The target was a DUF1795 domain-containing protein from Bradymonas sediminis.

Target sequence: MFGSLNCKSDPVDPDSLPAWTFQSPTAPYSVEVPGQWAQTPVEEINRFADLALRVEDQYFLIIIPQKLPQYEGVASPDALDLKRASVGVLKERVTEFNVEREGPLELNGQPALSVFASGVHEGDPVKYINTYTTHDSWGFQIIAWGPASNENGLVEATDKLLAGLQFKGVSAADGVEPGAQESADSE

Starting minibinder sequence: SLEEIEKQGKRFQRGEITPEEFIKFMDEAFEEMEGDKEAKIKWEEFKKASKKNPAALFNFVILLLN

Modelled complex:
Amino acid sequence: MFGSLNCKSDPVDPDSLPAWTFQSPTAPYSVEVPGQWAQTPVEEINRFADLALRVEDQYFLIIIPQKLPQYEGVASPDALDLKRASVGVLKERVTEFNVEREGPLELNGQPALSVFASGVHEGDPVKYINTYTTHDSWGFQIIAWGPASNENGLVEATDKLLAGLQFKGVSAADGVEPGAQESADSE
Amino acid sequence: SLEEIEKQGKRFQRGEITPEEFIKFMDEAFEEMEGDKEAKIKWEEFKKASKKNPAALFNFVILLLN
């Protein structure tokens, strides 16, 4: 029999968990996901999400892309309609839903809208940290939530994840890709 | 059926059908759901309020199925 199999047991310190990249199969984005976030089946949370993530049983985050025809040909679409639609759903589903603050946010050099909200879901007090942005003709709902008692941790974990969000066709280093620039400059 | 609504909702989400095509599908789907008058009334109220806004229409489907 081959020797010890007990070396398959991991060390006590899991902070060595590597980051990993989610590449959307349908929408023009990717996320470098910090190792603390584990992927969960979207069907268990929101069947229209591309990505559903959780940190243990504390924090949850989903990304819901939508192709939006009203954004086609618009140089700098804002996400106001998307935010209003998303907040409208939360008001219907979350008891005592209350927007605590909202406003513009810069997301990795891109304009976005932020919503911080509170409510009660299935008897438990929760906090929501939602980010709404656009790229090309796509809109993105990025919805994070967790127990109200964990809000500061939720903010920190969400900010770290959002820092890894990237949109295709935009170079973060100099804002130019050889093929993408050729397409953009031809018009 | 709820399965077909999800399928068409995902097509709408991806831009594979227009808002008008999606509305027509939803109208027909609720006509086939006999005896669910409250759901049909809610759809009609939401359809009117959305004014064909694709983000609003899609988020109704999110609400319905999640």

All structures and binding outcomes described here were computed, and none was checked by experiment.

The first variant made the swaps Glu6→Gln/Leu65→Ile in the starting binder, which served as the template. Glu6 had formed a salt bridge with target Arg47, while Leu65 had hydrogen-bonded to that arginine through its backbone and rested against target Phe48. Computed binding was essentially unchanged, and the template was kept. Both new residues touched Arg47, and Ile65 still met Phe48, suggesting that the lost polar bonds were dispensable.

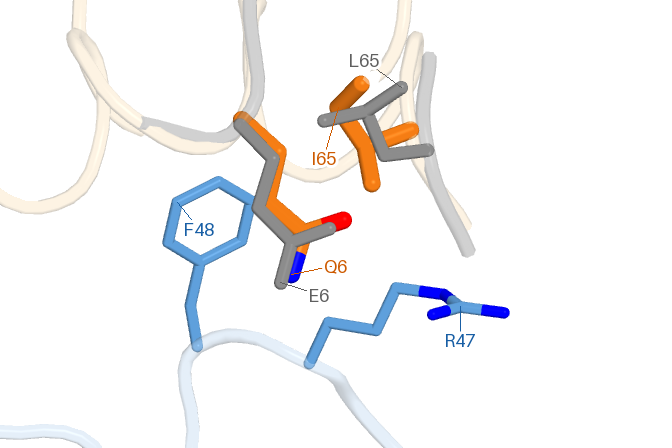
Leu65→Ile/Glu6→Gln beside target Arg47 and Phe48, with old side chains gray, new ones orange and target residues blue. Only one of the repeated predictions is pictured each time, with dashes for its possible hydrogen bonds; the text counts only contacts that most of the models share.

Asn53→Ser/Ala56→Tyr altered the entry to the binder's fourth helix, where Asn53 had hydrogen-bonded to target Asp81 and Ala56 had only grazed target Ala85. Computed binding went up, and this variant became the template. Ser53 stayed against Asp81, Tyr56 lay across target Arg84 and Ala85, and binder Pro19 gained contact with target Pro69. The ring probably covered helical surface that alanine could not reach, although neither swap was tested alone.

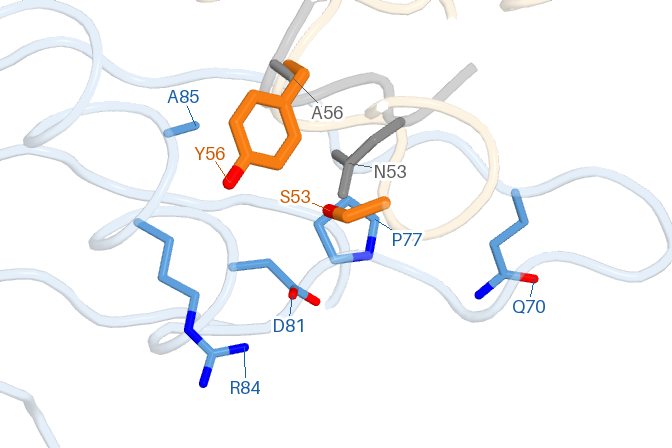
Asn53→Ser/Ala56→Tyr near target Asp81, Arg84 and Ala85.

Ser53→Thr/Tyr56→Trp enlarged the same pair, which had faced target Asp81, Arg84 and Ala85. The variant was predicted to bind more weakly. Those contacts all persisted, and Trp56 also reached target Gly88, so the contacts did not explain the decline.

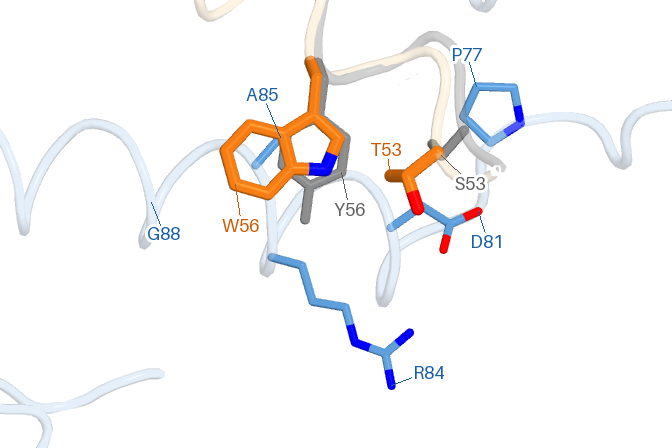
Tyr56→Trp/Ser53→Thr with target Asp81, Arg84, Ala85 and Gly88.

Pro54→Met/Ala55→Ser changed the first turn of the fourth helix. Pro54 had nestled against target Pro69, Tyr71 and Pro77, and Ala55 against target Asp81 and Leu82. The pair was computed to be unfavorable. Met54 touched only target Gln70, and Ser55 kept only Leu82. Losing the compact fit of the proline ring may have been costly, as may placing a hydroxyl beside a leucine.

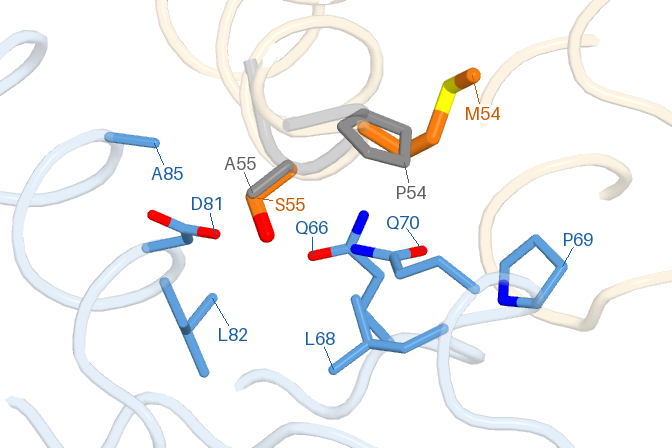
Ala55→Ser/Pro54→Met among target Pro69, Gln70, Asp81 and Leu82.

Next came Lys10→Tyr/Tyr56→Asp/Phe58→Thr. Lys10, in the first helix, had touched target Phe48; Tyr56 had covered target Arg84 and Ala85; and Phe58 had met target Phe48, Ile64 and Gln66. Computed binding fell sharply. Tyr10 hydrogen-bonded to the backbone of target Arg47, Thr58 did so to Gln66, and Asp56 formed a salt bridge with Arg84 but sat near the like charge of target Asp81. The new polar bonds apparently could not offset that repulsion and the nonpolar contacts lost at position 58.

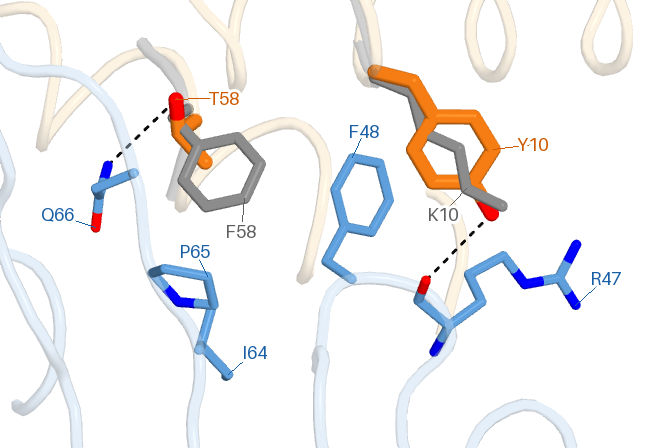
Phe58→Thr/Lys10→Tyr with target Arg47, Phe48, Ile64 and Gln66.

In Lys42→Ala/Ala55→Phe/Val61→Tyr, the lysine of the third helix had formed a salt bridge with target Glu92, the alanine had touched target Asp81 and Leu82, and the valine had met target Phe48. This variant was predicted to bind much more weakly. The bridge vanished and Tyr61 scarcely reached Phe48. Phe55 added neighbors including target Gln66, Leu68 and Pro77, but binder Pro19 and Pro54 both left target Pro69, as though the ring had wedged the surfaces apart.

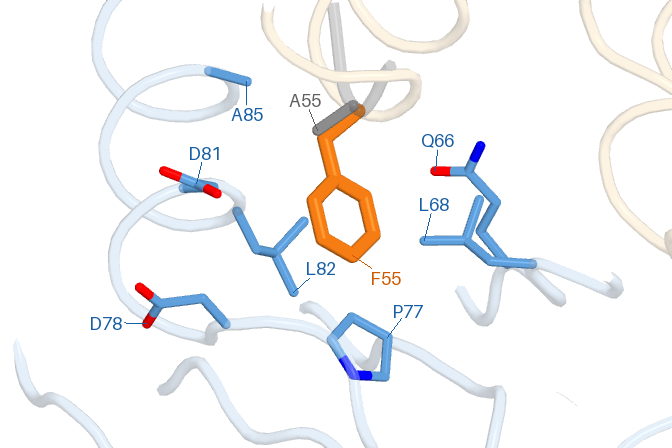
Ala55→Phe amid target Gln66, Leu68, Pro77, Asp81 and Leu82.

Phe12→Tyr/Pro54→Lys replaced residues that had both leaned on target Pro69, the proline also meeting target Tyr71 and Pro77. Computed binding went down. Tyr12 merely brushed target Gln66 and Lys67, and Lys54 hardly reached target Gln70. The more polar replacements seemed ill suited to covering this proline-rich stretch of the target.

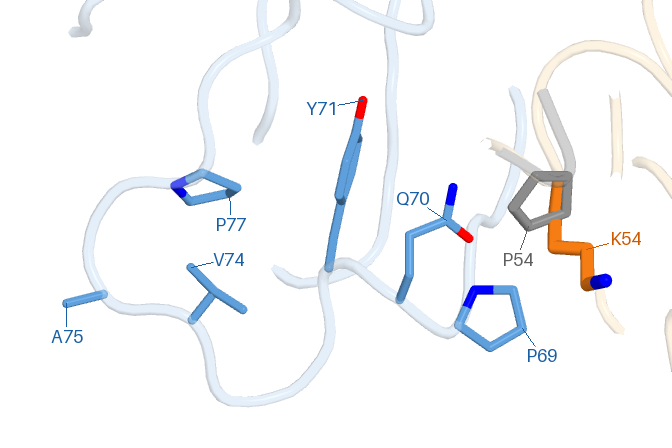
Pro54→Lys near target Pro69, Gln70, Tyr71 and Pro77.

Glu6→Leu/Lys51→Asp exchanged the salt-bridge partner of target Arg47 and a third-helix lysine that had skimmed target Val74. Predicted binding stayed about level, and the swaps were not carried forward. Leu6 lay against target Arg47 and Phe48, while Asp51 found no lasting partner. Once again, the charge at binder position 6 appeared to matter little.

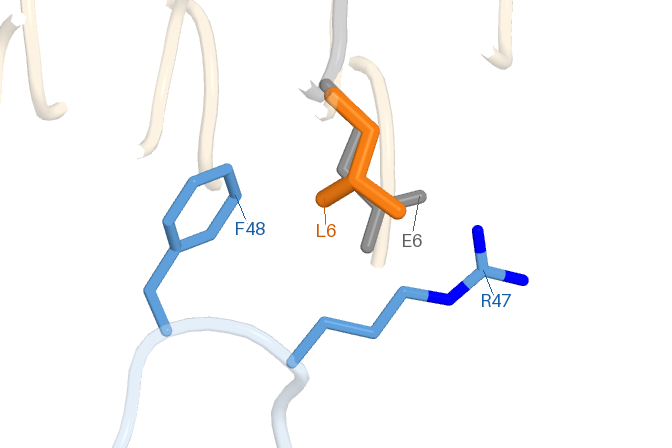
Glu6→Leu beside target Arg47 and Phe48.

Before the swaps Pro19→Tyr/Ala55→Lys, the second-helix proline had touched target Pro69 and Tyr71, and the alanine target Asp81 and Leu82. The change was computed to be strongly unfavorable. Tyr19 retained only Tyr71. Lys55 reached target Leu68 and Pro77 and formed a salt bridge with Asp81, but binder Lys42, Ser53 and Ile62 each lost an interaction. A long side chain at position 55 plausibly disturbed the seating of the helix.

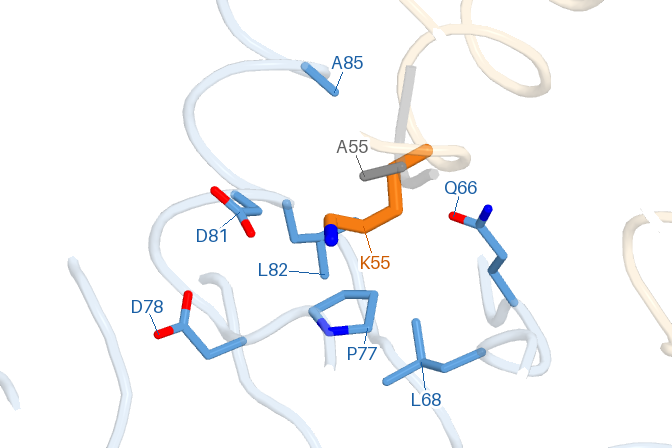
Ala55→Lys amid target Leu68, Pro77, Asp81 and Leu82.

Phe58→Trp/Leu63→Met lay farther along the fourth helix, where Phe58 had contacted target Phe48, Ile64 and Gln66, and Leu63 target Val89, Glu92 and Arg93. Computed binding dropped steeply. Yet all those partners remained, with added hydrogen bonds from Trp58 to Gln66 and from the Met63 backbone to Arg93. The contacts offered no explanation, though the larger indole may have fitted with strain.

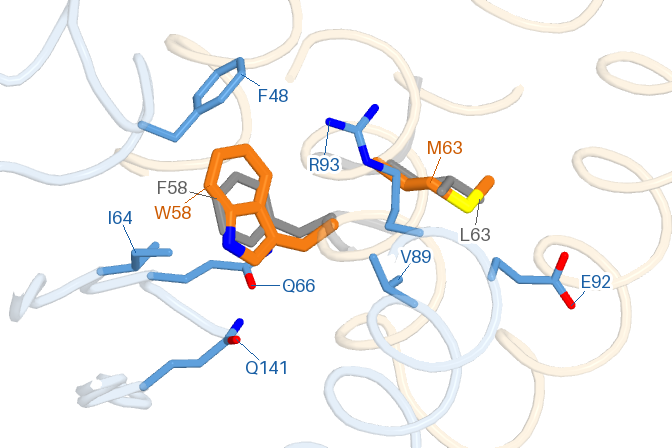
Phe58→Trp/Leu63→Met with target Phe48, Ile64, Gln66, Val89, Glu92 and Arg93.

Ser50→Leu/Phe58→Tyr replaced a third-helix serine at the fringe of target Tyr71 and added a hydroxyl to the ring facing target Phe48, Ile64 and Gln66. The variant was predicted to bind far more weakly. Leu50 made no stable contact, Tyr58 lost Gln66, and binder Asn59 lost its hydrogen bond to target Gln141. The site may have lacked room for anything longer than phenylalanine.

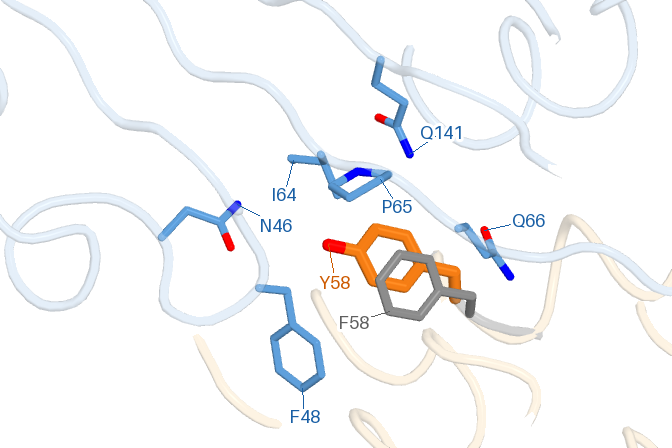
Phe58→Tyr near target Phe48, Ile64, Gln66 and Gln141.

Pro54→Tyr/Phe58→Leu/Asn59→Gln followed. Pro54 had met target Pro69, Tyr71 and Pro77; Phe58 had met target Phe48, Ile64 and Gln66; and Asn59 had touched target Ala85 and hydrogen-bonded to target Gln141. This variant was predicted to bind more tightly and became the template. Tyr54 lay along target Pro69 and Gln70, Leu58 kept Phe48 and Gln66, and Gln59 preserved the asparagine's contacts while extending to target Ser86 and Val89. The longer amide and the smaller, still nonpolar leucine may have seated the helix better, but the credit could not be divided.

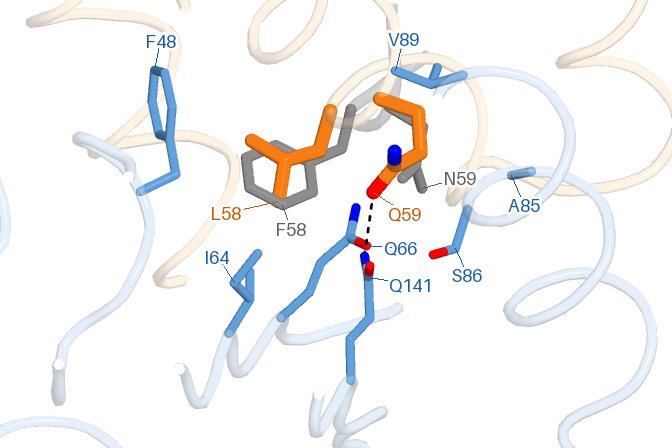
Asn59→Gln/Phe58→Leu with target Phe48, Gln66, Ala85, Ser86, Val89 and Gln141.

On the new template, Pro19→Arg/Ser53→Asp/Ile62→Val was tried. Pro19 had touched target Pro69, Ser53 had hydrogen-bonded to target Gln70 beside target Asp81, and Ile62 had spanned target Phe48 and Ile64. Computed binding went down markedly. Arg19 had no steady partner, Asp53 brought its negative charge close to Asp81, and Val62 fell short of Ile64. Both repulsion and lost nonpolar contact probably contributed.

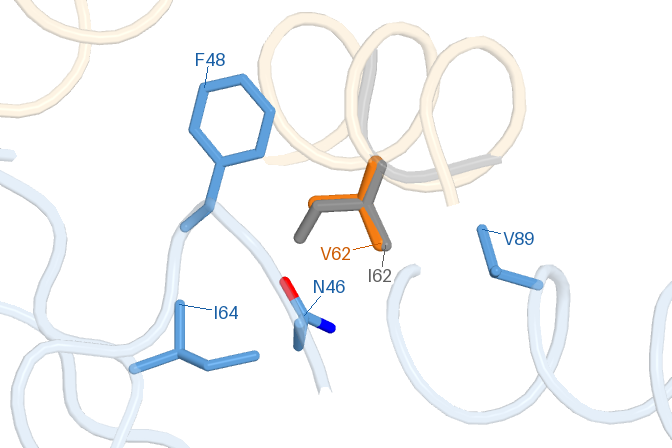
Ile62→Val near target Asn46, Phe48, Ile64 and Val89.

Gly9→Asp/Tyr54→Phe changed a first-helix glycine that had lightly met target Phe48 and the tyrosine lying on target Pro69 and Gln70. The pair was computed to be highly unfavorable. The binder shifted on the target, neither new residue held a contact, and binder Gln13, Ile62 and Asn66 lost packing partners. Either an acid near Phe48 or the missing hydroxyl could have prompted the movement.

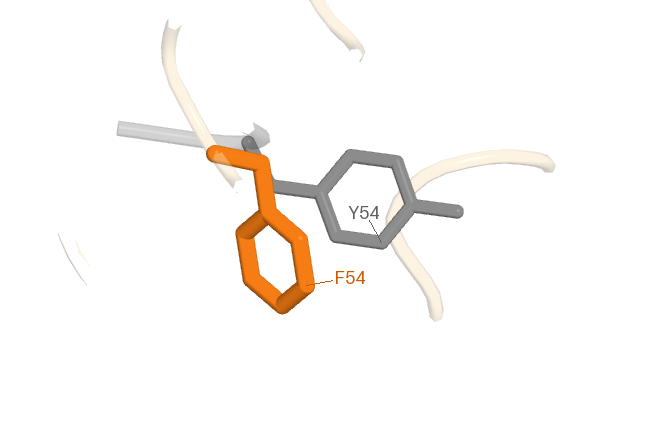
Tyr54→Phe, with the old binder laid onto the new pose and no target residue close enough to draw.

In Gln59→Phe/Leu65→Glu, the glutamine had touched target Ala85, Ser86 and Val89 and hydrogen-bonded to target Gln141, while the leucine had rested on target Phe48. Predicted binding weakened. Phe59 kept those neighbors and added target Leu82 but could not make the hydrogen bond, and Glu65 only grazed target Arg47 and Phe48. The variant had likely mismatched both sites, offering a ring to an amide and a charge to an aromatic surface.

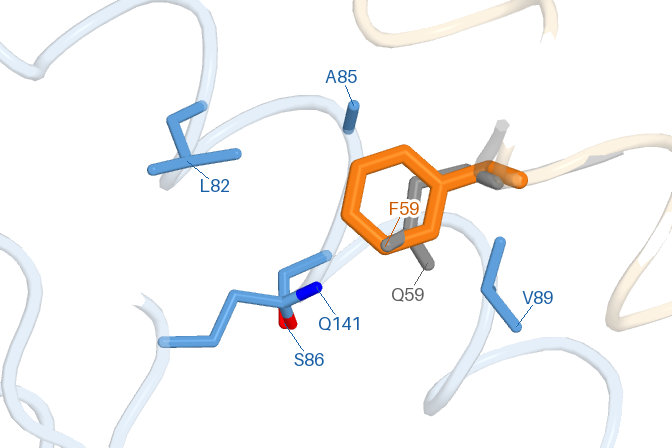
Gln59→Phe among target Leu82, Ala85, Ser86, Val89 and Gln141.

Gln13→Glu/Tyr54→Asp/Leu63→Asp introduced three acids. Gln13, in the first helix, had hydrogen-bonded to the target backbone at Phe48, Pro65 and Lys67; Tyr54 had covered target Pro69 and Gln70; and Leu63 had met target Val89 and Arg93. Computed binding went down. Asp63 gained a salt bridge with Arg93, but Asp54 made only a backbone hydrogen bond to Gln70. Of its hydrogen bonds, position 13 kept just the main-chain one to Lys67, presumably because a carboxylate cannot donate to backbone carbonyls as an amide can.

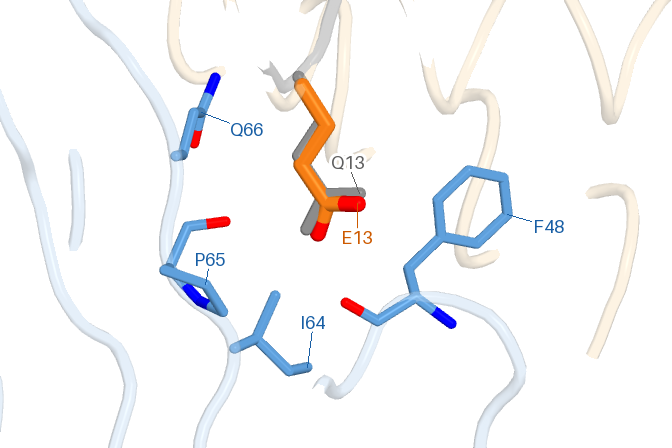
Gln13→Glu beside target Phe48, Ile64, Pro65 and Gln66.

Glu6→Tyr/Ala55→Leu/Val61→Met replaced the glutamate paired with target Arg47, the alanine against target Leu68 and Leu82, and the valine on target Phe48. The variant was predicted to bind more weakly. Tyr6 touched Arg47 and Phe48, Met61 kept Phe48, and Leu55 added target Asp81. However, binder Ser53 parted from Asp81 and binder Gln59 from target Ser86, again suggesting that bulk at position 55 displaced its neighbors.

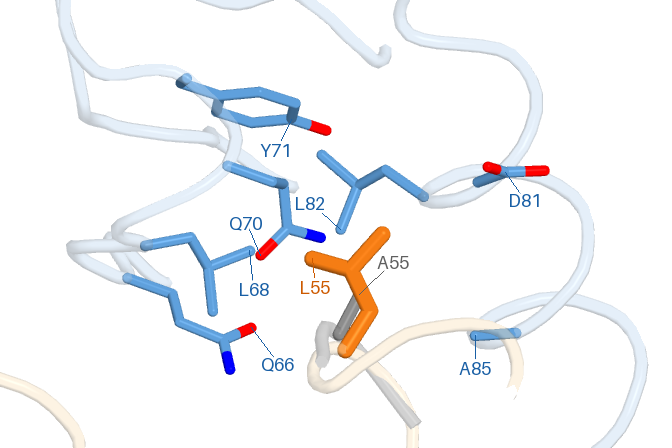
Ala55→Leu amid target Leu68, Asp81 and Leu82.

Glu6→Tyr/Gly9→Glu was confined to the first helix, where Glu6 had paired with target Arg47 and Gly9 had brushed target Phe48. It was computed to be unfavorable. Both new side chains touched Phe48, and binder Glu3 took over the salt bridge, but binder Ile62 lost target Ile64 and binder Asn66 lost its hydrogen bond to the Arg47 backbone. Crowding around Phe48 may have loosened the end of the fourth helix.

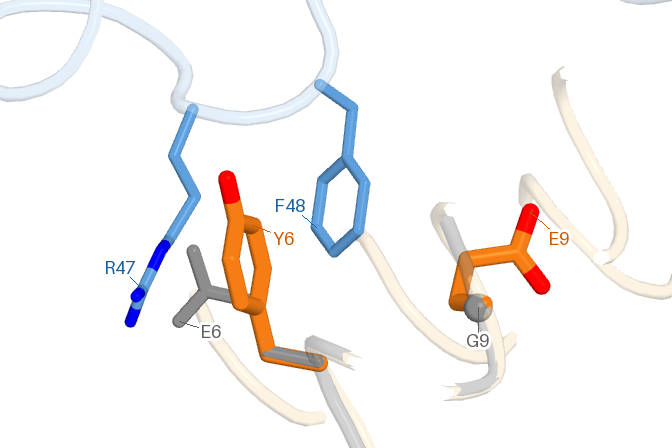
Glu6→Tyr/Gly9→Glu beside target Arg47 and Phe48.

The best design overall was therefore the template carrying Asn53→Ser/Pro54→Tyr/Ala56→Tyr/Phe58→Leu/Asn59→Gln. It was predicted to bind far more tightly than the starting binder, and its interface was modelled with confidence.

Final sequence: SLEEIEKQGKRFQRGEITPEEFIKFMDEAFEEMEGDKEAKIKWEEFKKASKKSYAYLLQFVILLLN

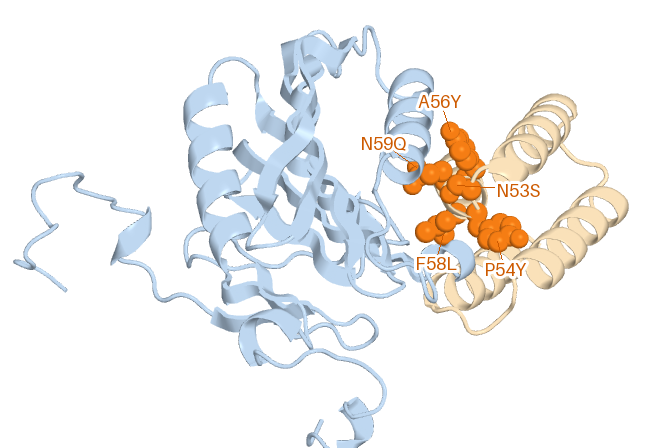
The whole final complex, with the target pale blue, the binder pale orange and the side chains that differ from the start as orange spheres.

The predictions favored a binder whose fourth helix carried most of the interface, although the combined swaps left each single preference an inference. Around target Phe48, they favored medium-sized nonpolar side chains at binder positions 58, 61, 62 and 65, with Ile62 also reaching target Ile64 and Leu63 facing target Val89. Neutral amides suited the hydrogen-bonding sites: binder Gln13 and Asn66 against the target backbone, and binder Gln59 against target Gln141. Near the start of that helix, the favored arrangement was a small Ser53 and Ala55, with Tyr56 over target Ala85 and with Tyr54 joining Pro19 on target Pro69. Binder position 6 tolerated glutamine or leucine.

The predictions disfavored variants with anything larger than alanine at binder position 55, with threonine, tyrosine or tryptophan at 58, or with target Pro69 less well covered. They also disfavored acids at binder positions 53 and 56, near target Asp81, and at 9, 13 and 65, near target Phe48. Added salt bridges did not rescue computed binding in variants that gave up close nonpolar fit or existing hydrogen bonds.